The target was a RimJ/RimL family protein N-acetyltransferase from the Terrabacteria group.

Target sequence: MELTTERLLLRPWRESDAEALYQYAKDPAVGPIAGWKPHTSVENSREIIRYILSAEGTYAVCLKNDGKPIGCVGLSLGEASNLHLPDTEGEIGYWIGVPFWGQGLIPEAVREVMRHGFEDLKLDKIWCGYFDGNDKSRRVQEKCGFVYHHTNKDIHWKLMDDIRTEHVTCITRQEWERQK

Starting nanobody (VHH), numbered sequentially along the chain: QVQLQESGGGLVMTGGSLRLSCAVSGRTSGSYLLAWFRQAPGKEREFVSGMFLATGKTYSADSVKDRFTISRDKTKNTVYLQMNSLKPEDTAVYYCAALRALSLGLDLEDEDSYYWGQGTQVTVSS

The two are predicted to dock like this:
């Protein structure tokens, strides 16, 4: 399944994308703020594509004129999400390479994935979240119409061995339709 | 926070079969690797088999890949390890483990990143 926007192609990850993934995901500015470690090699990135990013609903974010991935956006349904949602709800996650920050590309990708979730998959609600201090992600969610729902404090984040606070946001299908 | 509780261990004869269960509670997601490890007396803990929840794909150590099978029952939120053709060398404490693997490298050696169960003893007699 492919999705398109004005500037982007959102497509399934392929193992041949490993070099492009590594180029951006190795940067410590990208992963750690979102709770994951930088990628360590092209082979590490290839394994992550094989076992994780090849999941249904997970898209490589590509510029139309290039076709190579510059980031990731995904819609996780039900048990696939961090929130253990009913099958009528989903969760969106995303990241983009440092050179592409500040260009509105992630809000553009997220809006199309929201359209897909509400219109094609008939979801009732879509969730998102960001760790405290991740102002860029907070702004993406605000621009896309997500509304604050609750905060989880004092999370021992084992992967990064630190303590985090997570703010959870959501948007209902009704709210999304009113914004159109 | 993930909580893990193993069951199903016991004594079994060489050549026999045993199925271990791991009840998983707390928040889990498609970003998790659910895995079995084992530790024999006097040895370091070693990876046995795992399942990536995002894709359903599995990965097993070479020593067990043709004898042990990992599976999951979503409705019970339970992970199983089916152990066939058991050998005395399989005698160990078996641990269920969970690792949040969202957009990261597979570092099976970083035991501090896993949530761990209490372990269940498997003894294979001659």
């Amino acid at each position: 399944m492919e999705l398109t926007t004005e500037r982007l192609l959102l497509r399934p990850w392929r193992e041949s994308d490993a070099e492009a993934l590594y180029q951006y995901a190795k940067d410590p500015a990208v992963g750690p703020i979102a709770g994951w470690k930088p990628h360590t090699s092209v082979e590490n990135s290839r394994e992550i594509i094989r076992y994780i990013l090849s999941a249904e609903g997970t898209y490589a974010v590509c510029l139309k004129n290039d076709g190579k991935p510059i980031g990731c956006v995904g819609l996780s349904l039900g048990e696939a999400s961090n929130l253990h949602l009913p099958d009528t709800e989903g969760e969106i996650g995303y990241w983009i390479g440092v050179p592409f920050w500040g260009q509105g590309l992630i809000p553009e990708a997220v809006r199309e994935v929201m359209r897909h979730g509400f219109e094609d998959l008939k979801l009732d609600k879509i969730w998102c979240g960001y760790f405290d201090g991740n102002d860029k992600s907070r702004r993406v969610q605000e621009k896309c119409g997500f509304v604050y729902h609750h905060t989880n404090k004092d999370i021992h984040w084992k992967l990064m061995d630190d303590i985090r606070t997570e703010h959870v946001t959501c948007i209902t299908r009704q709210e999304w339709e009113r914004q159109k | 926070q993930v909580q893990l509780q193993e069951s199903g261990g016991g004594l079994v004869m060489t050549g026999g079969s045993l199925r271990l269960s791991c009840a998983v509670s707390g928040r889990t997601s498609g970003s998790y690797l659910l895995a079995w490890f084992r530790q024999a007396p006097g040895k370091e803990r070693e990876f046995v088999s795992g399942m990536f929840l995002a894709t359903g794909k599995t990965y097993s150590a070479d020593s067990v890949k043709d004898r042990f099978t990992i599976s999951r029952d979503k409705t019970k939120n339970t992970v199983y390890l089916q152990m066939n053709s058991l050998k005395p060398e399989d005698t160990a404490v078996y641990y269920c483990a969970a690792l949040r693997a969202l957009s990261l490298g597979l570092d099976l050696e970083d035991e501090d990143s896993y949530y761990w169960g209490q372990g269940t003893q498997v003894t294979v007699s001659s």

All structures and outcomes here were computed, with no assay behind them.

## Variant 1: G30S, S103L and L104G

Here G30S, S103L and L104G together raised predicted binding. In CDR1, S30 kept the glycine's backbone hydrogen bond with the target's A80 and added a further bond and close contact. In CDR3, S103 had only grazed the target, whereas L103 lay against W36, L53 and W95, a hydrophobic surface suited to leucine, and made a backbone hydrogen bond to H39. Position 104 remained loosely engaged. The binder's R100 gained a hydrogen bond to the target's N82, while framework R72 lost its salt bridge with E79. No single change could be credited, and all three entered the baseline, the best design so far.

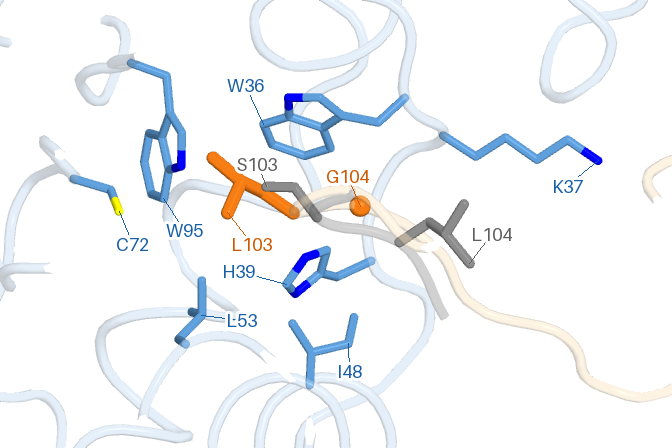
S103L and L104G near the target's W36, H39, L53 and W95, with old side chains gray, new ones orange and target residues blue. Only one of the repeated predictions is pictured each time, with dashes for its possible hydrogen bonds; the text counts only contacts that most of the models share.

## Variant 2: T55M and S113F

The T55M, S113F variant was expected to bind far less avidly than the baseline. In CDR2, T55 had hydrogen-bonded to the backbone of the target's helical Y51 and nestled against Y51, I52 and A55; in CDR3, S113 had touched L159. Both replacements were bulkier and lacked a hydroxyl, but the variant could not be placed reliably on the target, so the cause remained uncertain.

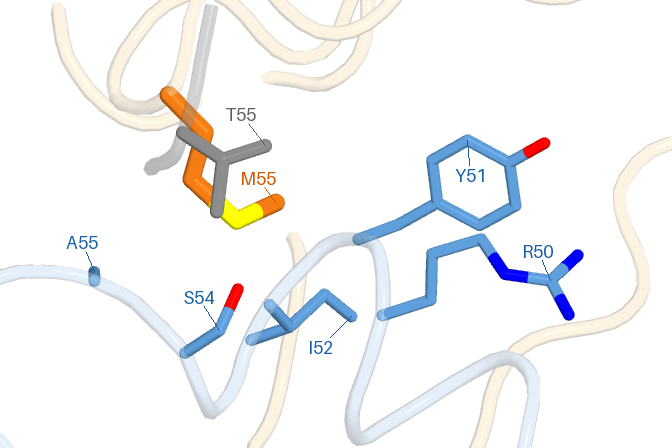
T55M, laid onto the baseline's pose, beside the target's Y51, I52 and A55.

## Variant 3: G104I and Y115A

Pairing G104I with Y115A brought a large predicted loss in affinity. I104 reached the target's W36 and L159, while A115 gave up most of the tyrosine's contact with K158. The binder's S29 and L102 also lost their packing against N82 and W36, respectively. Isoleucine may have displaced its CDR3 neighbours, although the missing aromatic ring could also have been responsible.

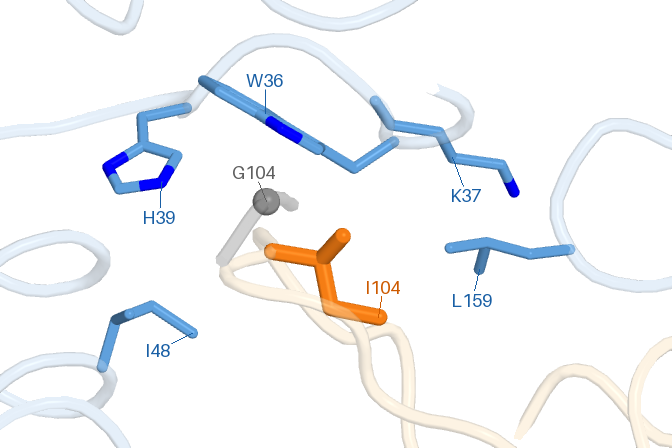
G104I among the target's W36, K37, H39 and L159.

## Variant 4: L102I

L102I on the binder left predicted binding level with the baseline. This CDR3 side chain exchanged contact with the target's W36 for contact with W157. One hydrophobic pairing plausibly replaced another of similar worth, and leucine was retained.

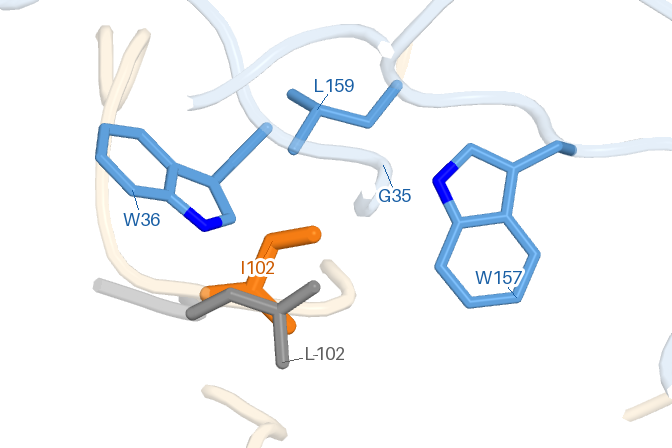
L102I with the target's W36, W157 and L159.

## Variant 5: G105P

After G105P, the binder was expected to gain affinity over the baseline. The CDR3 glycine had merely brushed the target, whereas the proline ring rested against the loop residues K37, P38 and T40. Proline also restricts the backbone, so it may have both added contact surface and held CDR3 in a suitable shape. The change was carried forward.

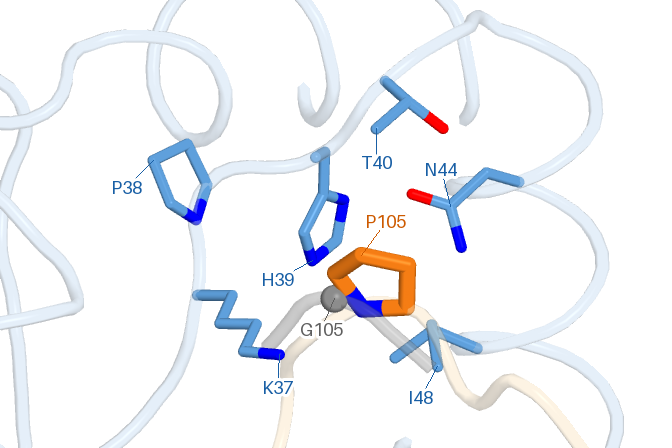
G105P beside the target's K37, P38, H39 and T40.

## Variant 6: R27H and G104S

Checked in silico, R27H with G104S made no clear difference. In CDR1, H27 kept the arginine's contact with the target's H84, reached E79, and hydrogen-bonded to H84 and the S81 backbone. S104 bonded to the backbone of K37 and touched L159, while the binder's P105 reached N44. The new bonds may only have repaid the cost of displacing water from these polar groups. Neither change was kept.

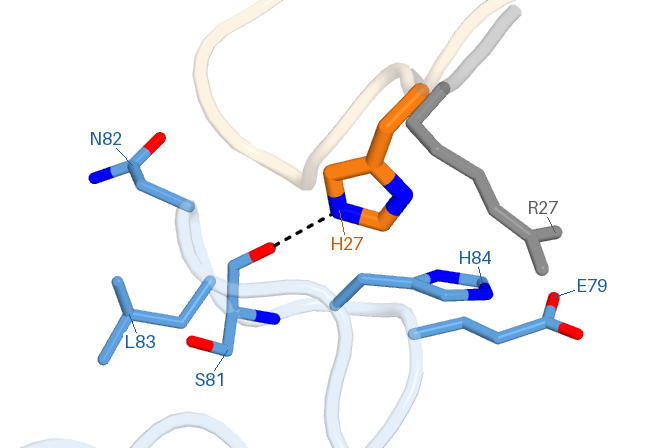
R27H near the target's E79, S81 and H84.

## Variant 7: R100L and L103P

Here R100L and L103P kept modelled binding steady. L100 lost the arginine's hydrogen bond to the target's N82 but retained W157 and reached L159. P103 preserved the W36 contact and the backbone bond to H39, while losing L53. Elsewhere, the binder's F52 and A101 met I52 and P105 met N44, but S29 loosened from N82 and S30 lost its bonds to A80. Gains and losses may have cancelled, and the baseline stood.

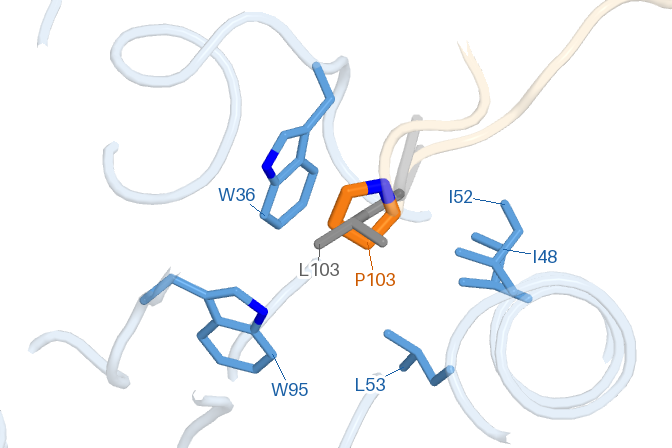
L103P with the target's W36, L53 and W95.

## Variant 8: R27S, F52L and T55Y

The R27S, F52L, T55Y variant was predicted to bind much less avidly than the baseline. S27 drew away from the target's H84, while L52 in CDR2 still touched Y51. Y55 kept the threonine's neighbours, but its hydrogen bond went to the backbone of A55 instead of Y51. Although the binder's P105 and Y114 gained contacts, S29 lost its hold on N82 and S30 its backbone bond with A80. A reshaped CDR2 may have shifted CDR1, though no change was isolated.

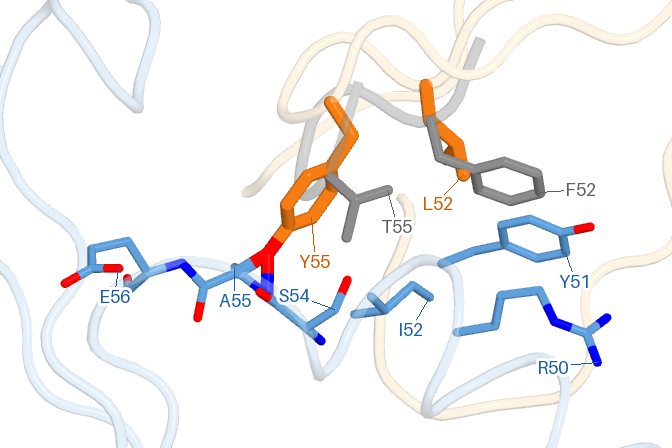
T55Y and F52L beside the target's Y51, I52 and A55.

## Variant 9: A101V and L102G

A101V with L102G gave a computed gain in affinity. V101, like alanine, only skimmed the target's I52, and G102 surrendered the contacts that leucine made in this baseline with W36, W157 and L159. The binder's F52 gained I52 and P105 gained N44, while L103 lost L53. These contacts did not readily explain the gain, though glycine may have let CDR3 settle with less strain. Both changes joined the baseline.

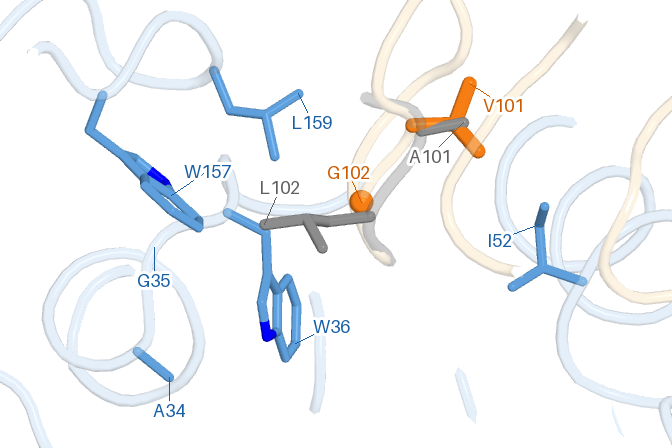
L102G and A101V near the target's W36, I52, W157 and L159.

## Variant 10: Y115W

Y115W on the binder left expected binding flat. Tyrosine by now had little contact with the target's K158, and the larger ring lay against it. Lysine is flexible and often exposed, which may explain why the contact added so little. Tyrosine stayed.

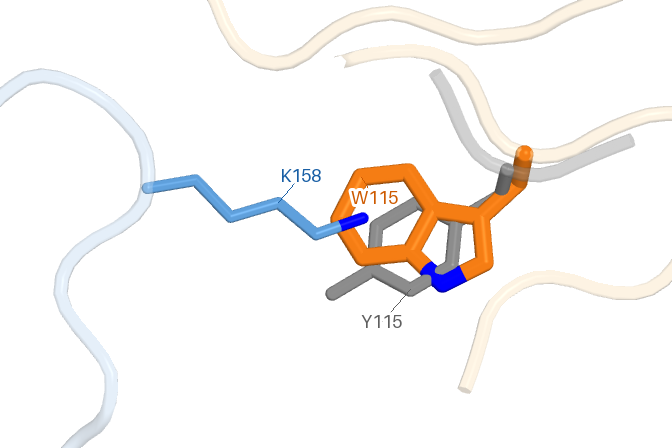
Y115W beside the target's K158.

## Variant 11: R27S

After R27S alone, predicted affinity was on a par with the baseline. Serine still touched the target's H84, suggesting that arginine's length and charge were dispensable. This pointed to the CDR2 changes as the likelier cause of the loss in variant 8, although the baseline had since changed. R27 was retained.

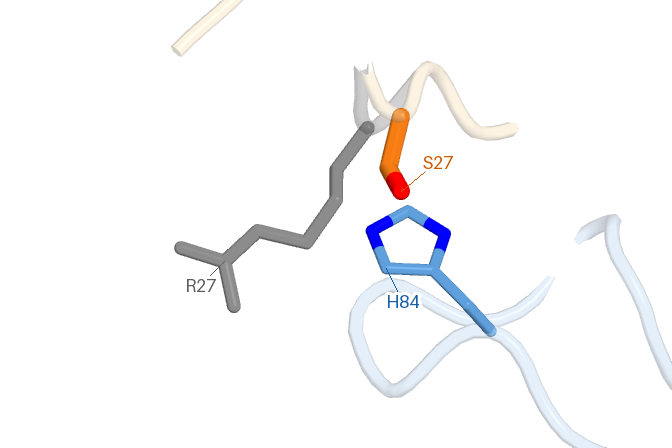
R27S beside the target's H84.

## Variant 12: R27W and F52M

Checked in silico, R27W with F52M was predicted to be a weaker binder. W27 maintained contact with the target's H84, but the neighbouring T28 lost its backbone hydrogen bond to that residue. M52 kept Y51 and lost I52. Either the bulky tryptophan disturbed CDR1, or flexible methionine covered the helix less well than a flat ring; the variant could not separate these possibilities.

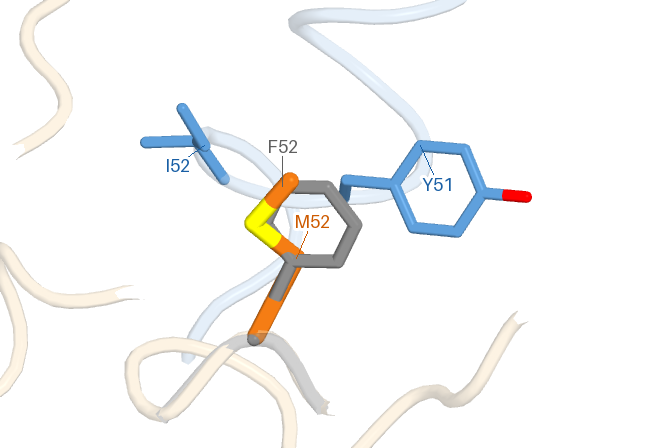
F52M with the target's Y51 and I52.

## Variant 13: T28Y

Here T28Y held predicted binding steady. The CDR1 backbone hydrogen bond to the target's H84 disappeared, and tyrosine only grazed E79 and H84. That bond therefore seemed to contribute little, which made F52M the more plausible source of the preceding loss. Threonine remained.

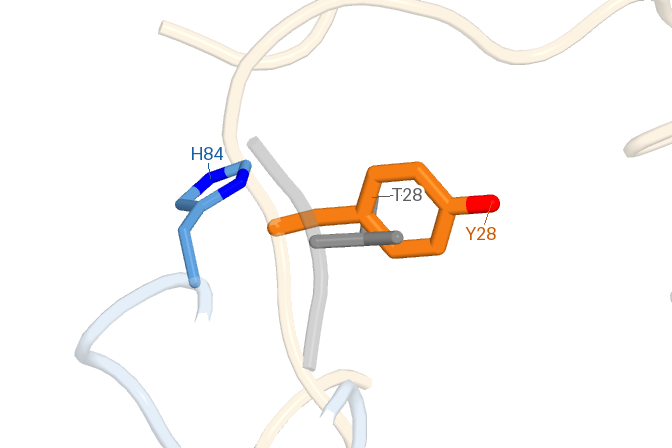
T28Y near the target's H84.

## Variant 14: G104A

The G104A variant was predicted to bind less avidly than the baseline. The new methyl group touched the target's L159 and the binder's L103 regained L53, but F52 lost I52. As with isoleucine, a nonpolar side chain here accompanied a loss, perhaps by shifting the loop. Serine, tolerated alongside R27H, may have offset such a cost through its bond to the K37 backbone. Glycine was kept.

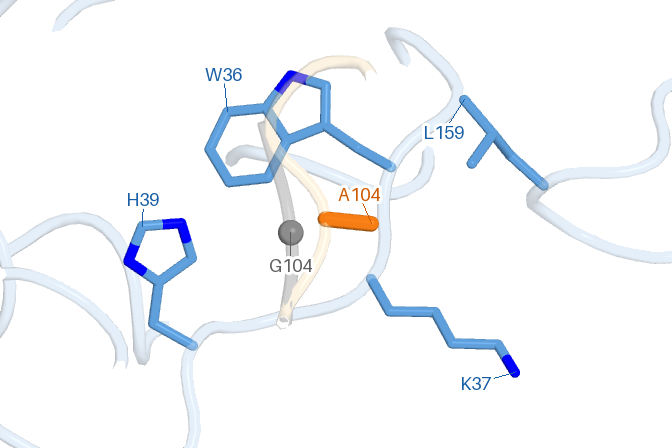
G104A among the target's W36, K37, H39 and L159.

## Variant 15: R27T and L106N

R27T with L106N produced no clear change in computed affinity. T27 still met the target's H84. In CDR3, polar N106 gave up most of leucine's contact with I48, and the binder's F52 again lost I52. Neither hydrophobic contact appeared essential by itself, so losing I52 could not fully explain variants 12 and 14. Neither change was adopted.

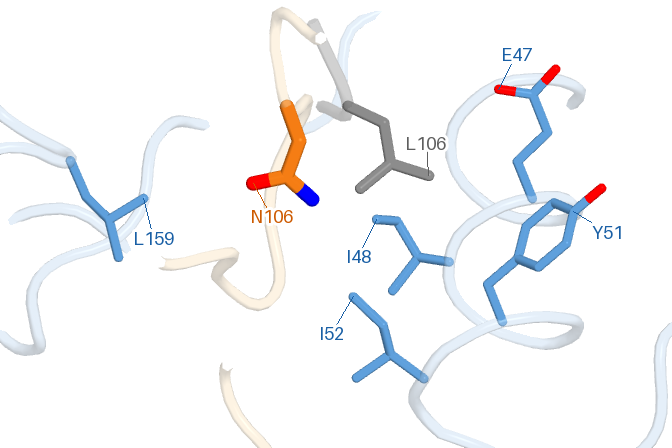
L106N near the target's I48, I52 and L159.

## What the target favored

The best design was variant 9, which carried G30S, A101V, L102G, S103L, L104G and G105P and was predicted, with a confidently modelled interface, to bind far better than the starting nanobody.

Final sequence: QVQLQESGGGLVMTGGSLRLSCAVSGRTSSSYLLAWFRQAPGKEREFVSGMFLATGKTYSADSVKDRFTISRDKTKNTVYLQMNSLKPEDTAVYYCAALRVGLGPLDLEDEDSYYWGQGTQVTVSS

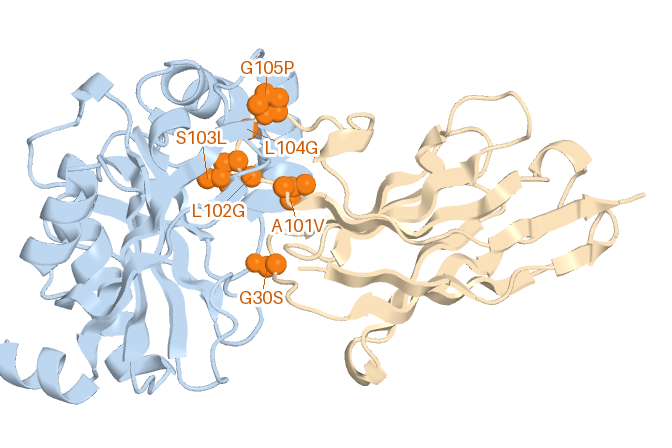
The final complex, with the target pale blue, the binder pale orange and side chains that differ from the start as orange spheres.

The predictions favored small polar residues at binder positions 29 to 31, hydrogen-bonding to the target's A80 and N82, with framework K74 forming a salt bridge to E79 nearby. Against the target's helix, they favored retaining aromatic F52 on Y51 and I52, with compact T55 and K57 bonding to the backbone of Y51 and R50. Every variant that replaced F52 or T55 fared worse, though always alongside other changes.

In CDR3, the models favored a nonpolar residue at 103 against the target's W36, with its backbone bonded to H39, flanked by glycines at 102 and 104. Proline at 105, against the target's K37 to H39, was the only change shown to help on its own. Binder positions 27, 28, 100 and 106 tolerated the substitutions in the neutral variants, and enlarging Y115 brought nothing. The predictions argued chiefly against a nonpolar side chain at 104 and, less conclusively, against added bulk at 55 or removal of the ring at 52.